# Fitting a helical minibinder to a Ner DNA-binding domain

How does a small helical protein grip a surface that mixes positive charges with exposed rings? Lysine and arginine offer salt bridges but are flexible and well hydrated, while tryptophan, tyrosine and proline offer packing surfaces that demand a matching shape. This is the problem posed by our target, a Ner winged helix-turn-helix DNA-binding domain-containing protein from Rhodospirillales.

Target sequence: MDEASSPRQEDETTADWHPADVLAALKKRGLTLAGLSTSNGYHSTAAGKALKRQWPALERLIAEAIGRKPAEIWPSRYRAMPNASQPEYSDDRSA

Starting binder, 67 residues: DRLRRKIRRAIRLFYRVLRAMRNGDREEFFDALNRFLDIMEDILEGQGLSADFLDDYYYYMVYFFFN

Predicted complex (target, then binder):
Amino acid sequence: MDEASSPRQEDETTADWHPADVLAALKKRGLTLAGLSTSNGYHSTAAGKALKRQWPALERLIAEAIGRKPAEIWPSRYRAMPNASQPEYSDDRSA
Amino acid sequence: DRLRRKIRRAIRLFYRVLRAMRNGDREEFFDALNRFLDIMEDILEGQGLSADFLDDYYYYMVYFFFN
Repeated sequence: MDEASSPRQEDETTADWHPADVLAALKKRGLTLAGLSTSNGYHSTAAGKALKRQWPALERLIAEAIGRKPAEIWPSRYRAMPNASQPEYSDDRSA
Repeated sequence: DRLRRKIRRAIRLFYRVLRAMRNGDREEFFDALNRFLDIMEDILEGQGLSADFLDDYYYYMVYFFFN
């Protein structure tokens, strides 16, 4: 029995942006997912797929269009890798 | 013809996926994989076939890349 199984935040406590918020941010800048995709040499559905699953190249394009870093929009996709040789070492989980 | 070109592109993309897996290149893996699945979806739907199984294929390939 999982004593206290008190789950430390393995869940989505660091919040990726909701896809609707990404769409709204793009819309405020006069952009569409399809237009962003095709103007960068991708199928028109590519940026939309990047909202649903990992596609780092499209994540960078979307984030640049919004004026943010990809890790700000999708923290769960850029969380420390198993080999966390990052410059920043974040040990405290201040929510 | 157009279908034949799409198939050749799909084959090239699949080899890119395999190369990225061999090299451990995470970003190239996702770029090649997603482009491969896009062209496969286009091919299958253009032939009147379901492409729904590609969602499962994506997760299997990701599992293999990280394990």

The site includes the target's Lys49, Pro56 and Arg60 in helices, and its Tyr42, His43, Arg53, Gln54, Trp55 and Met81 in loops. The binder meets it with helix 2 and part of helix 3.

Every structure here is predicted, and every verdict on binding is computed from those structures rather than measured. Each trial mutates the best binder so far, called the reference, and is compared with it.

## Trial 1: F30I

The F30I variant shows greatly reduced predicted binding. In the starting binder, Phe30 on helix 2 lies against the target's Gln54 and Pro56. With isoleucine, the complex can no longer be modelled with confidence. Both side chains are hydrophobic, so shape is the likely issue: a short, branched group cannot present the broad face of a ring.

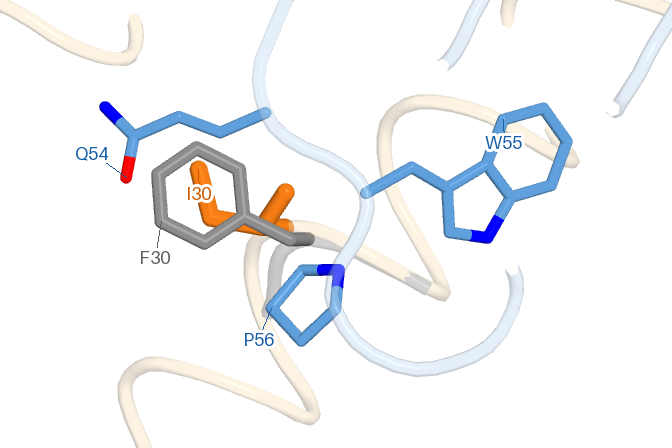
F30I beside the target's Gln54, Trp55 and Pro56, with the old side chain gray, the new one orange and target residues blue. Only one of the repeated predictions is pictured each time, with dashes for its possible hydrogen bonds; the text counts only contacts that most of the models share.

## Trial 2: D31L/E41D

Here D31L/E41D is examined, and predicted binding is sharply diminished. On the binder's helix 2, Asp31 hydrogen-bonds to the target's Trp55 and Glu41 forms a salt bridge with its Lys49. The variant has no reliable pose. Leucine cannot make that hydrogen bond and aspartate shortens the acid's reach, so either mutation could be responsible.

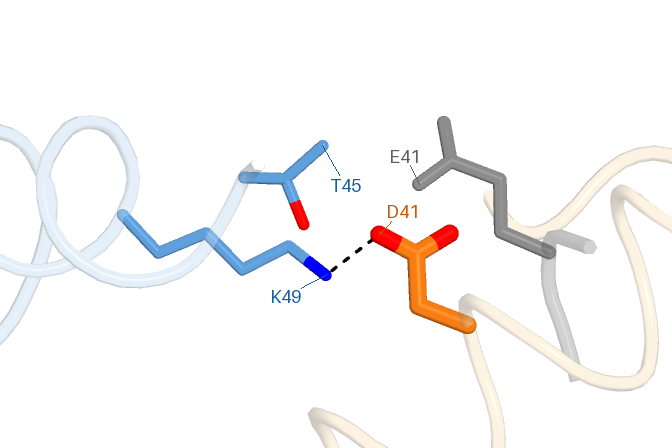
E41D near the target's Thr45 and Lys49.

## Trial 3: Y58D

With Y58D, the binder is expected to bind far less avidly. Tyr58, on helix 3, rests on the target's Arg53 and hydrogen-bonds to the backbone of Gln54. An acid could in principle pair with that arginine, yet no dependable pose emerges. Opposite charge apparently cannot replace tyrosine's ring and reach.

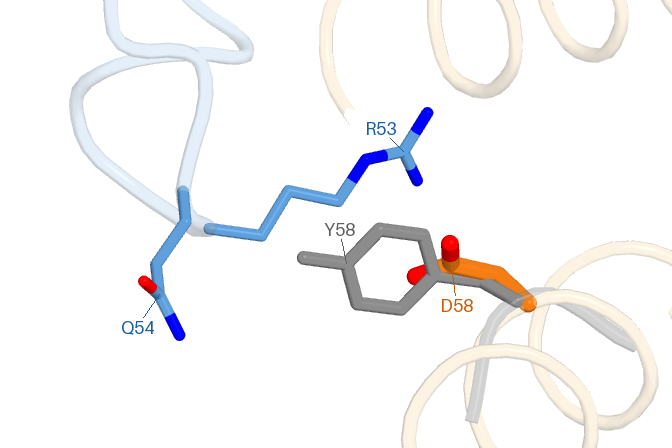
Y58D with the target's Arg53 and Gln54.

## Trial 4: E27D/R35Q

The E27D/R35Q variant outperforms the reference in predicted binding. Both positions lie on helix 2. Asp27 keeps the salt bridge that glutamate makes with the target's Arg60 but loses contact with Pro56, while Gln35 packs on the target's Tyr42 and Trp55 just as arginine does. The binder's Asp31 gains packing on Tyr42, and its Arg26 loses a hydrogen bond to the target's Gln54.

Removing a positive charge may help at such a basic site, although this trial alone cannot divide the credit. Both mutations are carried forward.

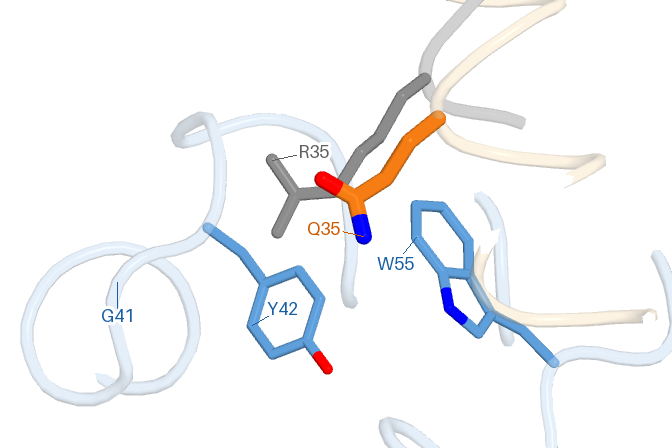
R35Q beside the target's Gly41, Tyr42 and Trp55.

## Trial 5: D27E

For the D27E variant, predicted binding persists essentially unchanged. Either acid pairs with the target's Arg60, and added packing between the binder's Asp38 and the target's Trp55 brings no clear benefit. This reversal leaves R35Q as the only difference from the start, so the earlier gain probably comes from Gln35. The reference keeps Asp27.

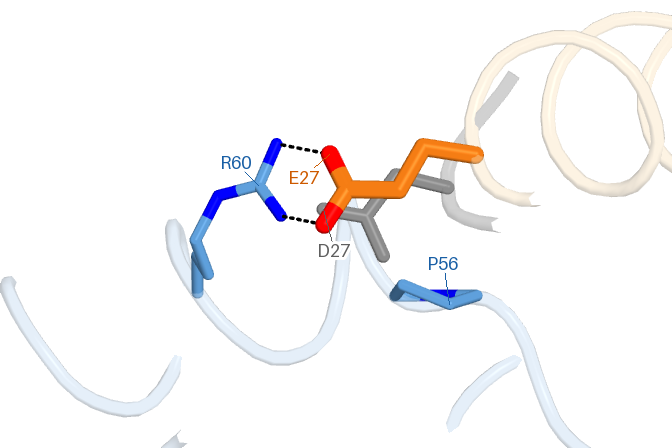
D27E with the target's Pro56 and Arg60.

## Trial 6: D38Y

For the D38Y variant, the modelled interface binds better. Asp38, on helix 2, forms a salt bridge with the target's Lys49. Tyrosine gives this up to pack against and hydrogen-bond with the target's His43, and the binder settles into a shifted pose. An exposed salt bridge competes with water, so a ring that covers new surface can plausibly be worth more. Tyr38 joins the reference.

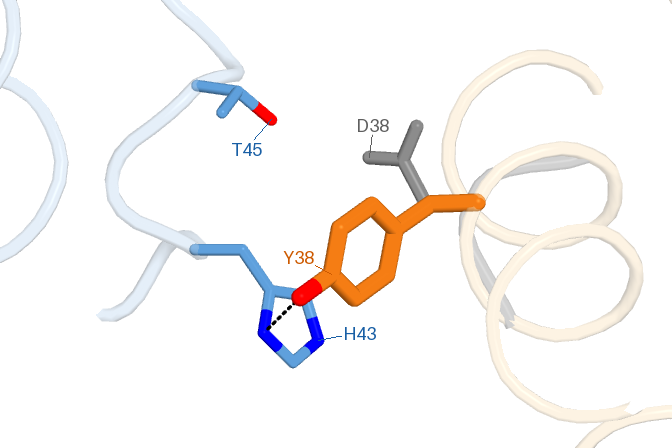
D38Y near the target's His43 and Thr45.

## Trial 7: R26F/D31A

The R26F/D31A variant shows a steep fall in predicted binding. In the new reference's pose, the binder's Arg26, on helix 2, hydrogen-bonds to the target's Gln54 and the backbone of Arg77, while Asp31 hydrogen-bonds to the target's Tyr42 and Trp55. Neither replacement side chain can make such bonds, and the variant's placement becomes uncertain. The two effects cannot be separated.

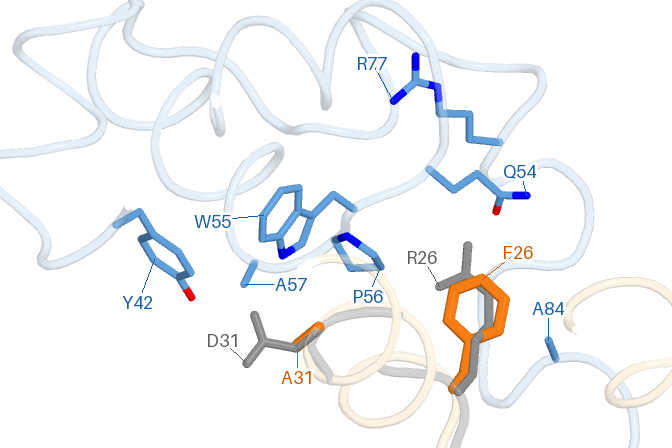
R26F/D31A among target residues including Tyr42, Gln54, Trp55 and Arg77.

## Trial 8: F30I

Here F30I is examined on the updated reference, and predicted binding is again greatly diminished. This time there is a pose to inspect, though a displaced one. Ile30 touches the target's Trp55 and Pro56 instead of Gln54 and Pro56. The binder's Asn34 loses its hydrogen bond to the Gln54 backbone, and Gln35 comes away from Trp55. Phe30 thus seems to help position its neighbours.

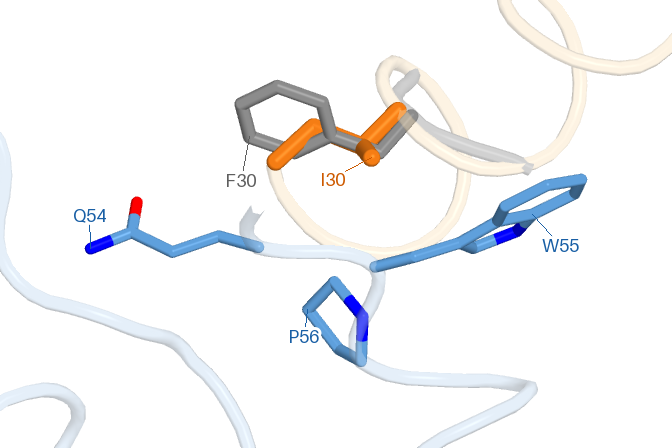
F30I against the target's Gln54, Trp55 and Pro56.

## Trial 9: F30M

With F30M, the binder is likewise predicted to bind much less avidly. Methionine reaches the same target residues as phenylalanine, Gln54 and Pro56, but the pose moves. Touching the same partners does not guarantee the same fit. Taken with isoleucine, this suggests that the position needs a flat, rigid ring, a shape that often packs well on proline.

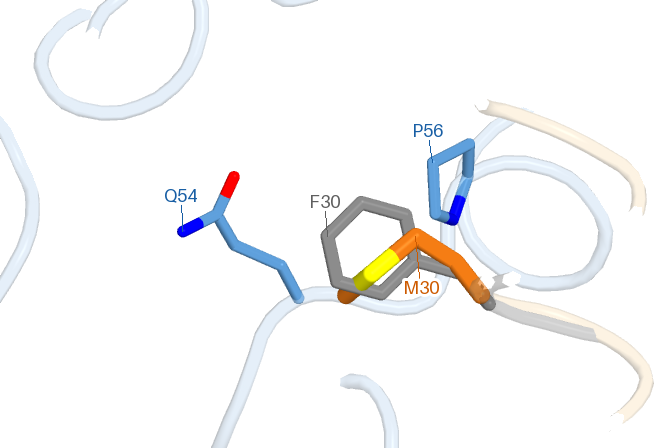
F30M with the target's Gln54 and Pro56.

## Trial 10: F66L

The F66L variant underperforms the reference in predicted binding. Neither phenylalanine nor leucine at this spot, near the end of helix 3, makes sustained contact with the target, yet the pose changes. Altered packing within the binder is possible, but the contacts do not explain the loss.

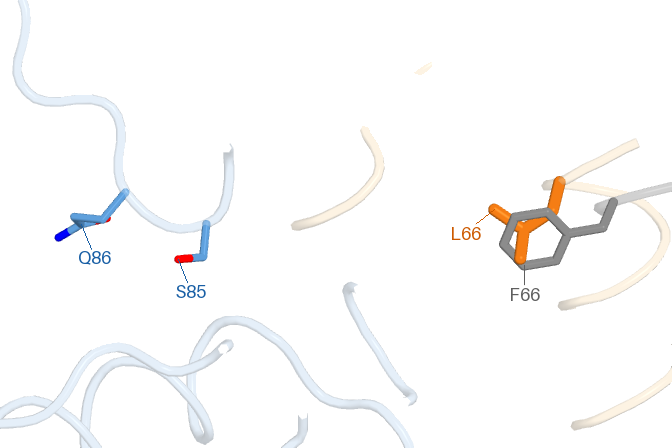
F66L with the target's Ser85 and Gln86.

## Trial 11: D31I/E41Y

For the D31I/E41Y variant, predicted binding deteriorates severely. The binder gives up the acid that hydrogen-bonds to the target's Tyr42 and Trp55, along with the acid that pairs with Lys49, and no trustworthy pose remains. Trading a Lys49 salt bridge for tyrosine helps at position 38, but with two mutations we cannot judge that trade on its own at position 41.

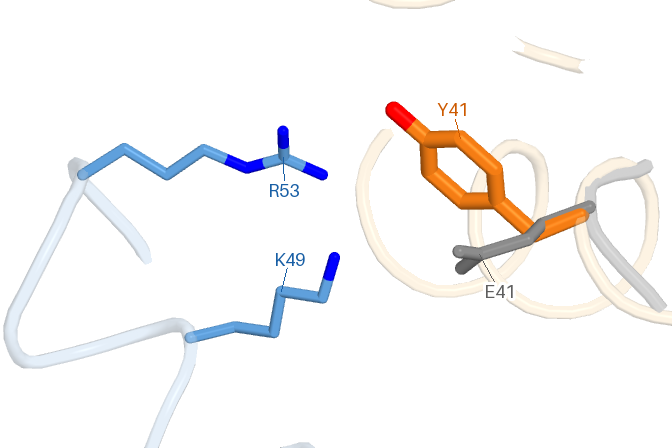
E41Y near the target's Lys49 and Arg53.

## Trial 12: D1S

For the D1S variant, the interface is predicted to bind better. The binder's first residue lies in a loop and has no lasting target contact as either aspartate or serine, so direct contacts offer no explanation. Ser1 is carried forward. In the new reference model, the binder's Arg26 lies against the target's Met81, and its Glu41 only grazes the target's Lys49.

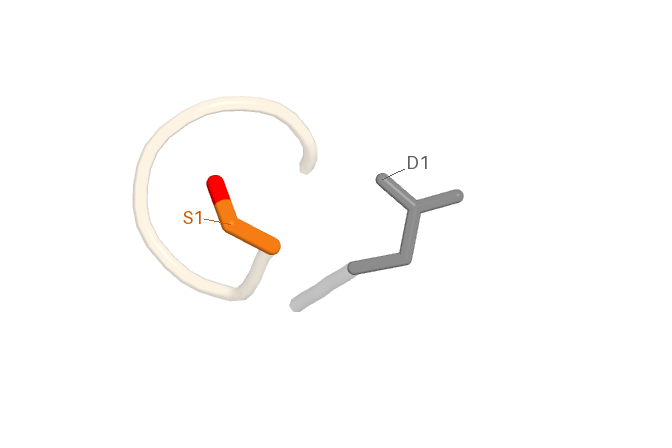
D1S, with no target residue close enough to be drawn.

## Trial 13: N34M

The N34M variant shows reduced predicted binding. Asn34, on helix 2, hydrogen-bonds to the target's Arg53 and the Gln54 backbone while packing on Trp55. Methionine packs on Lys49, Arg53 and Trp55 but makes neither bond, and the binder's Tyr58 also loses its bond to the Gln54 backbone. Extra nonpolar contact apparently fails to repay the lost polar network.

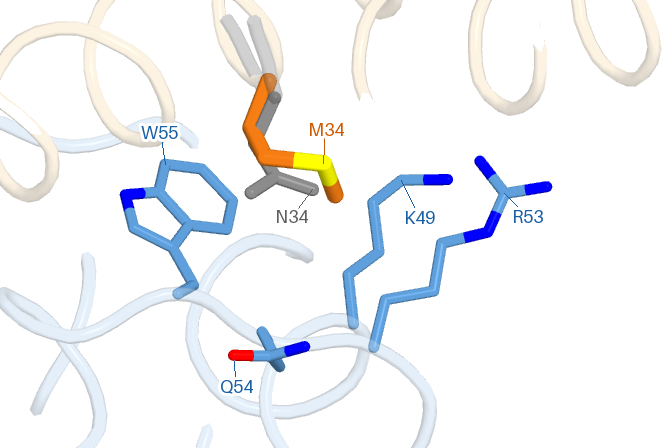
N34M among the target's Lys49, Arg53, Gln54 and Trp55.

## Trial 14: R26K/D27Q

Here R26K/D27Q is examined, and computed binding is strongly diminished. Lys26 still meets the target's Met81, and Gln27, like aspartate in this reference, packs on the target's Pro56. However, the salt bridge to Arg60 becomes a hydrogen bond from a neutral amide, and the pose shifts. The lost charge pair, the lost guanidinium group of Arg26, or both could account for the drop.

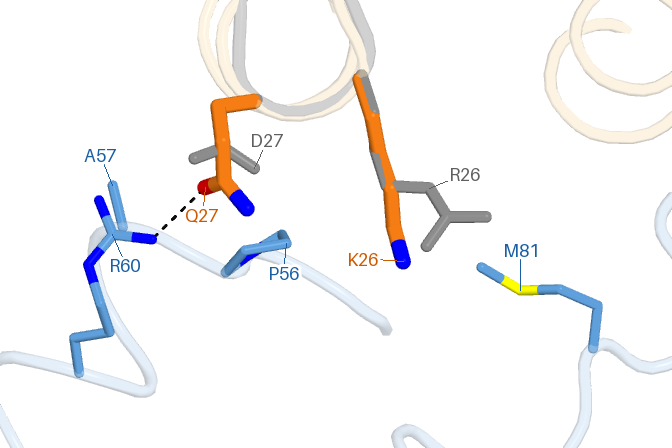
R26K/D27Q with the target's Pro56, Ala57, Arg60 and Met81.

## Trial 15: E41V

With E41V, the binder is expected to bind far less avidly. Glu41 makes only marginal contact with the target's Lys49, yet valine leaves the complex without a convincing pose. That contact alone hardly explains so large an effect. Glutamate may attract the basic site from a distance, or it may support helix 2 better than valine, which is a poorer helix former.

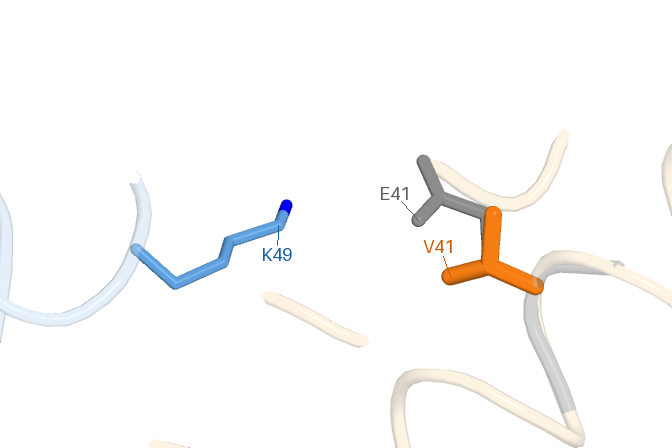
E41V near the target's Lys49.

## Trial 16: L37Y

The L37Y variant falls far short of the reference in predicted binding. Leu37, on helix 2, just brushes the target's Arg53. Tyrosine packs against it, but the pose moves and the binder's Asn34 loses its hydrogen bond to that same arginine. The larger ring probably crowds a residue that is already well engaged.

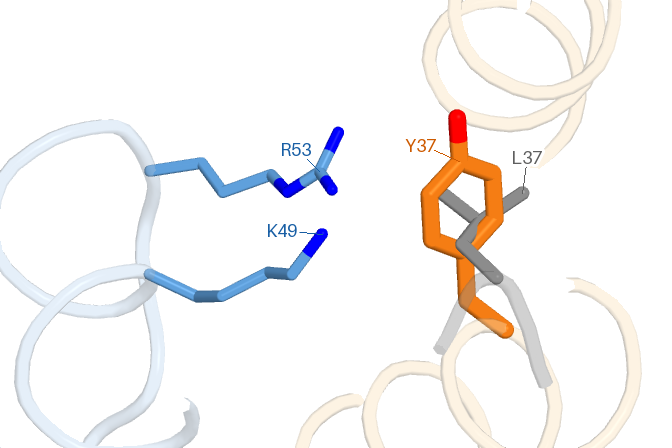
L37Y beside the target's Lys49 and Arg53.

## Trial 17: Y58K

For the Y58K variant, predicted binding deteriorates markedly. Tyrosine's packing on the target's Arg53 and its bond to the Gln54 backbone give way to a positive charge close to Arg53. The binder's Asp55, also on helix 3, loses its salt bridge to that arginine. Repulsion probably contributes, but since aspartate also fares badly here, the shared cause is more likely the missing tyrosine.

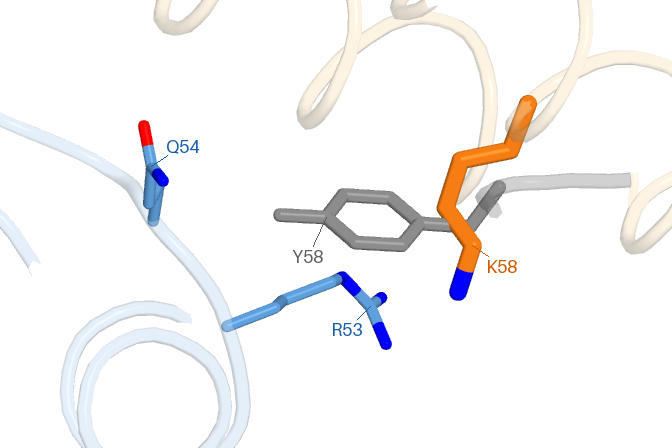
Y58K with the target's Arg53 and Gln54.

## Trial 18: R26A

For the R26A variant, the modelled interface binds much worse. Alanine does not reach the target's Met81, the pose shifts, and the binder's Asp27 comes off the target's Pro56. This single mutation shows that Arg26 matters in its own right, perhaps by bracing this end of helix 2. Length may not suffice, since the variants with phenylalanine or lysine also lose ground, though each carries a second mutation.

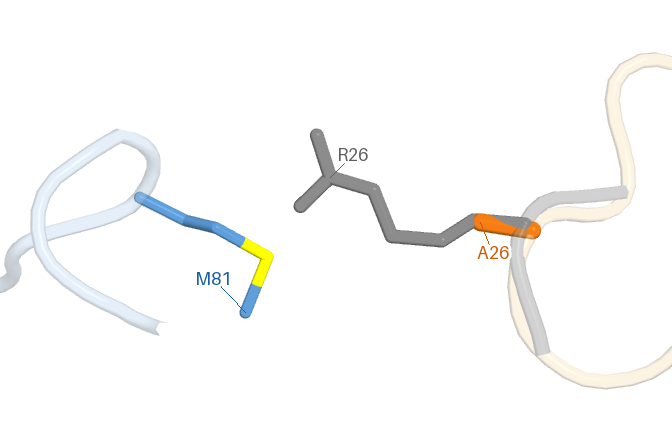
R26A near the target's Met81.

## Trial 19: D27Q/E41A

The D27Q/E41A variant shows greatly reduced predicted binding. The binder loses both the acid paired with the target's Arg60 and the acid near Lys49, and it cannot be placed with confidence. Alanine favors helices, so weaker attraction to the basic site is a more plausible reading than helix disruption, though neither mutation can be singled out.

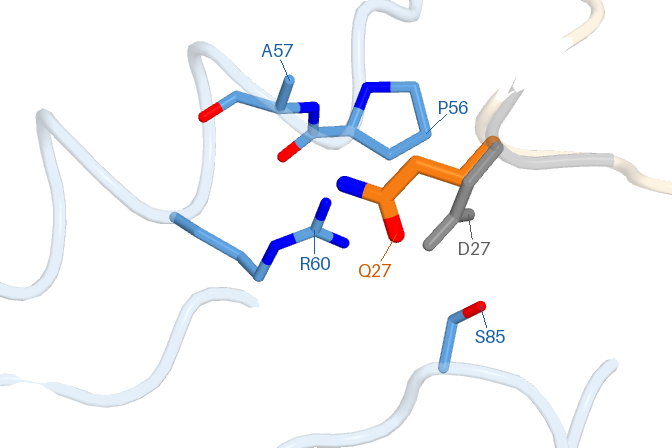
D27Q with the target's Pro56, Ala57, Arg60 and Ser85.

## The resulting design

The best design overall is the reference from trial 12, carrying D1S/E27D/R35Q/D38Y. Its predicted binding is far better than that of the start, and its interface is modelled with confidence.

Final sequence: SRLRRKIRRAIRLFYRVLRAMRNGDRDEFFDALNQFLYIMEDILEGQGLSADFLDDYYYYMVYFFFN

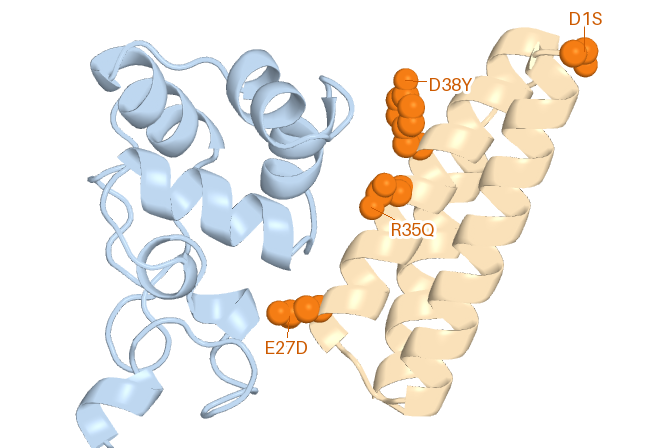
The whole final complex, with the target pale blue, the binder pale orange and the side chains that differ from the start as orange spheres.

## What this target wants from a binder

The predictions favor a binder that grips the target's Arg53–Pro56 stretch with both rings and polar groups. Binder position 30 wants phenylalanine against Gln54 and Pro56. Position 58 wants tyrosine, which covers Arg53 and reaches the Gln54 backbone. Position 34 wants a compact amide that bonds to both Arg53 and that backbone.

Around this centre, the models favor neutral glutamine over arginine at binder position 35, against the target's Tyr42 and Trp55, and tyrosine at 38, against His43. In the final model, Tyr38 contributes packing without its earlier hydrogen bond. They also favor keeping arginine at 26, by the target's Met81, and glutamate at 41, despite its slight contact. Either acid serves at 27, opposite the target's Arg60.

The binder's Asp31, bonded to the target's Tyr42 and Trp55, and Asp55, paired with Arg53, look worth keeping, although Asp31 is only ever changed alongside another residue and Asp55 is untested. Away from the interface, the predictions prefer Ser1 and Phe66 for reasons that remain unclear.

They disfavor aliphatic substitutes for Phe30, either charge in place of Tyr58, a bulky ring at 37, and hydrophobic replacements that break the hydrogen bonds holding the target's central loop.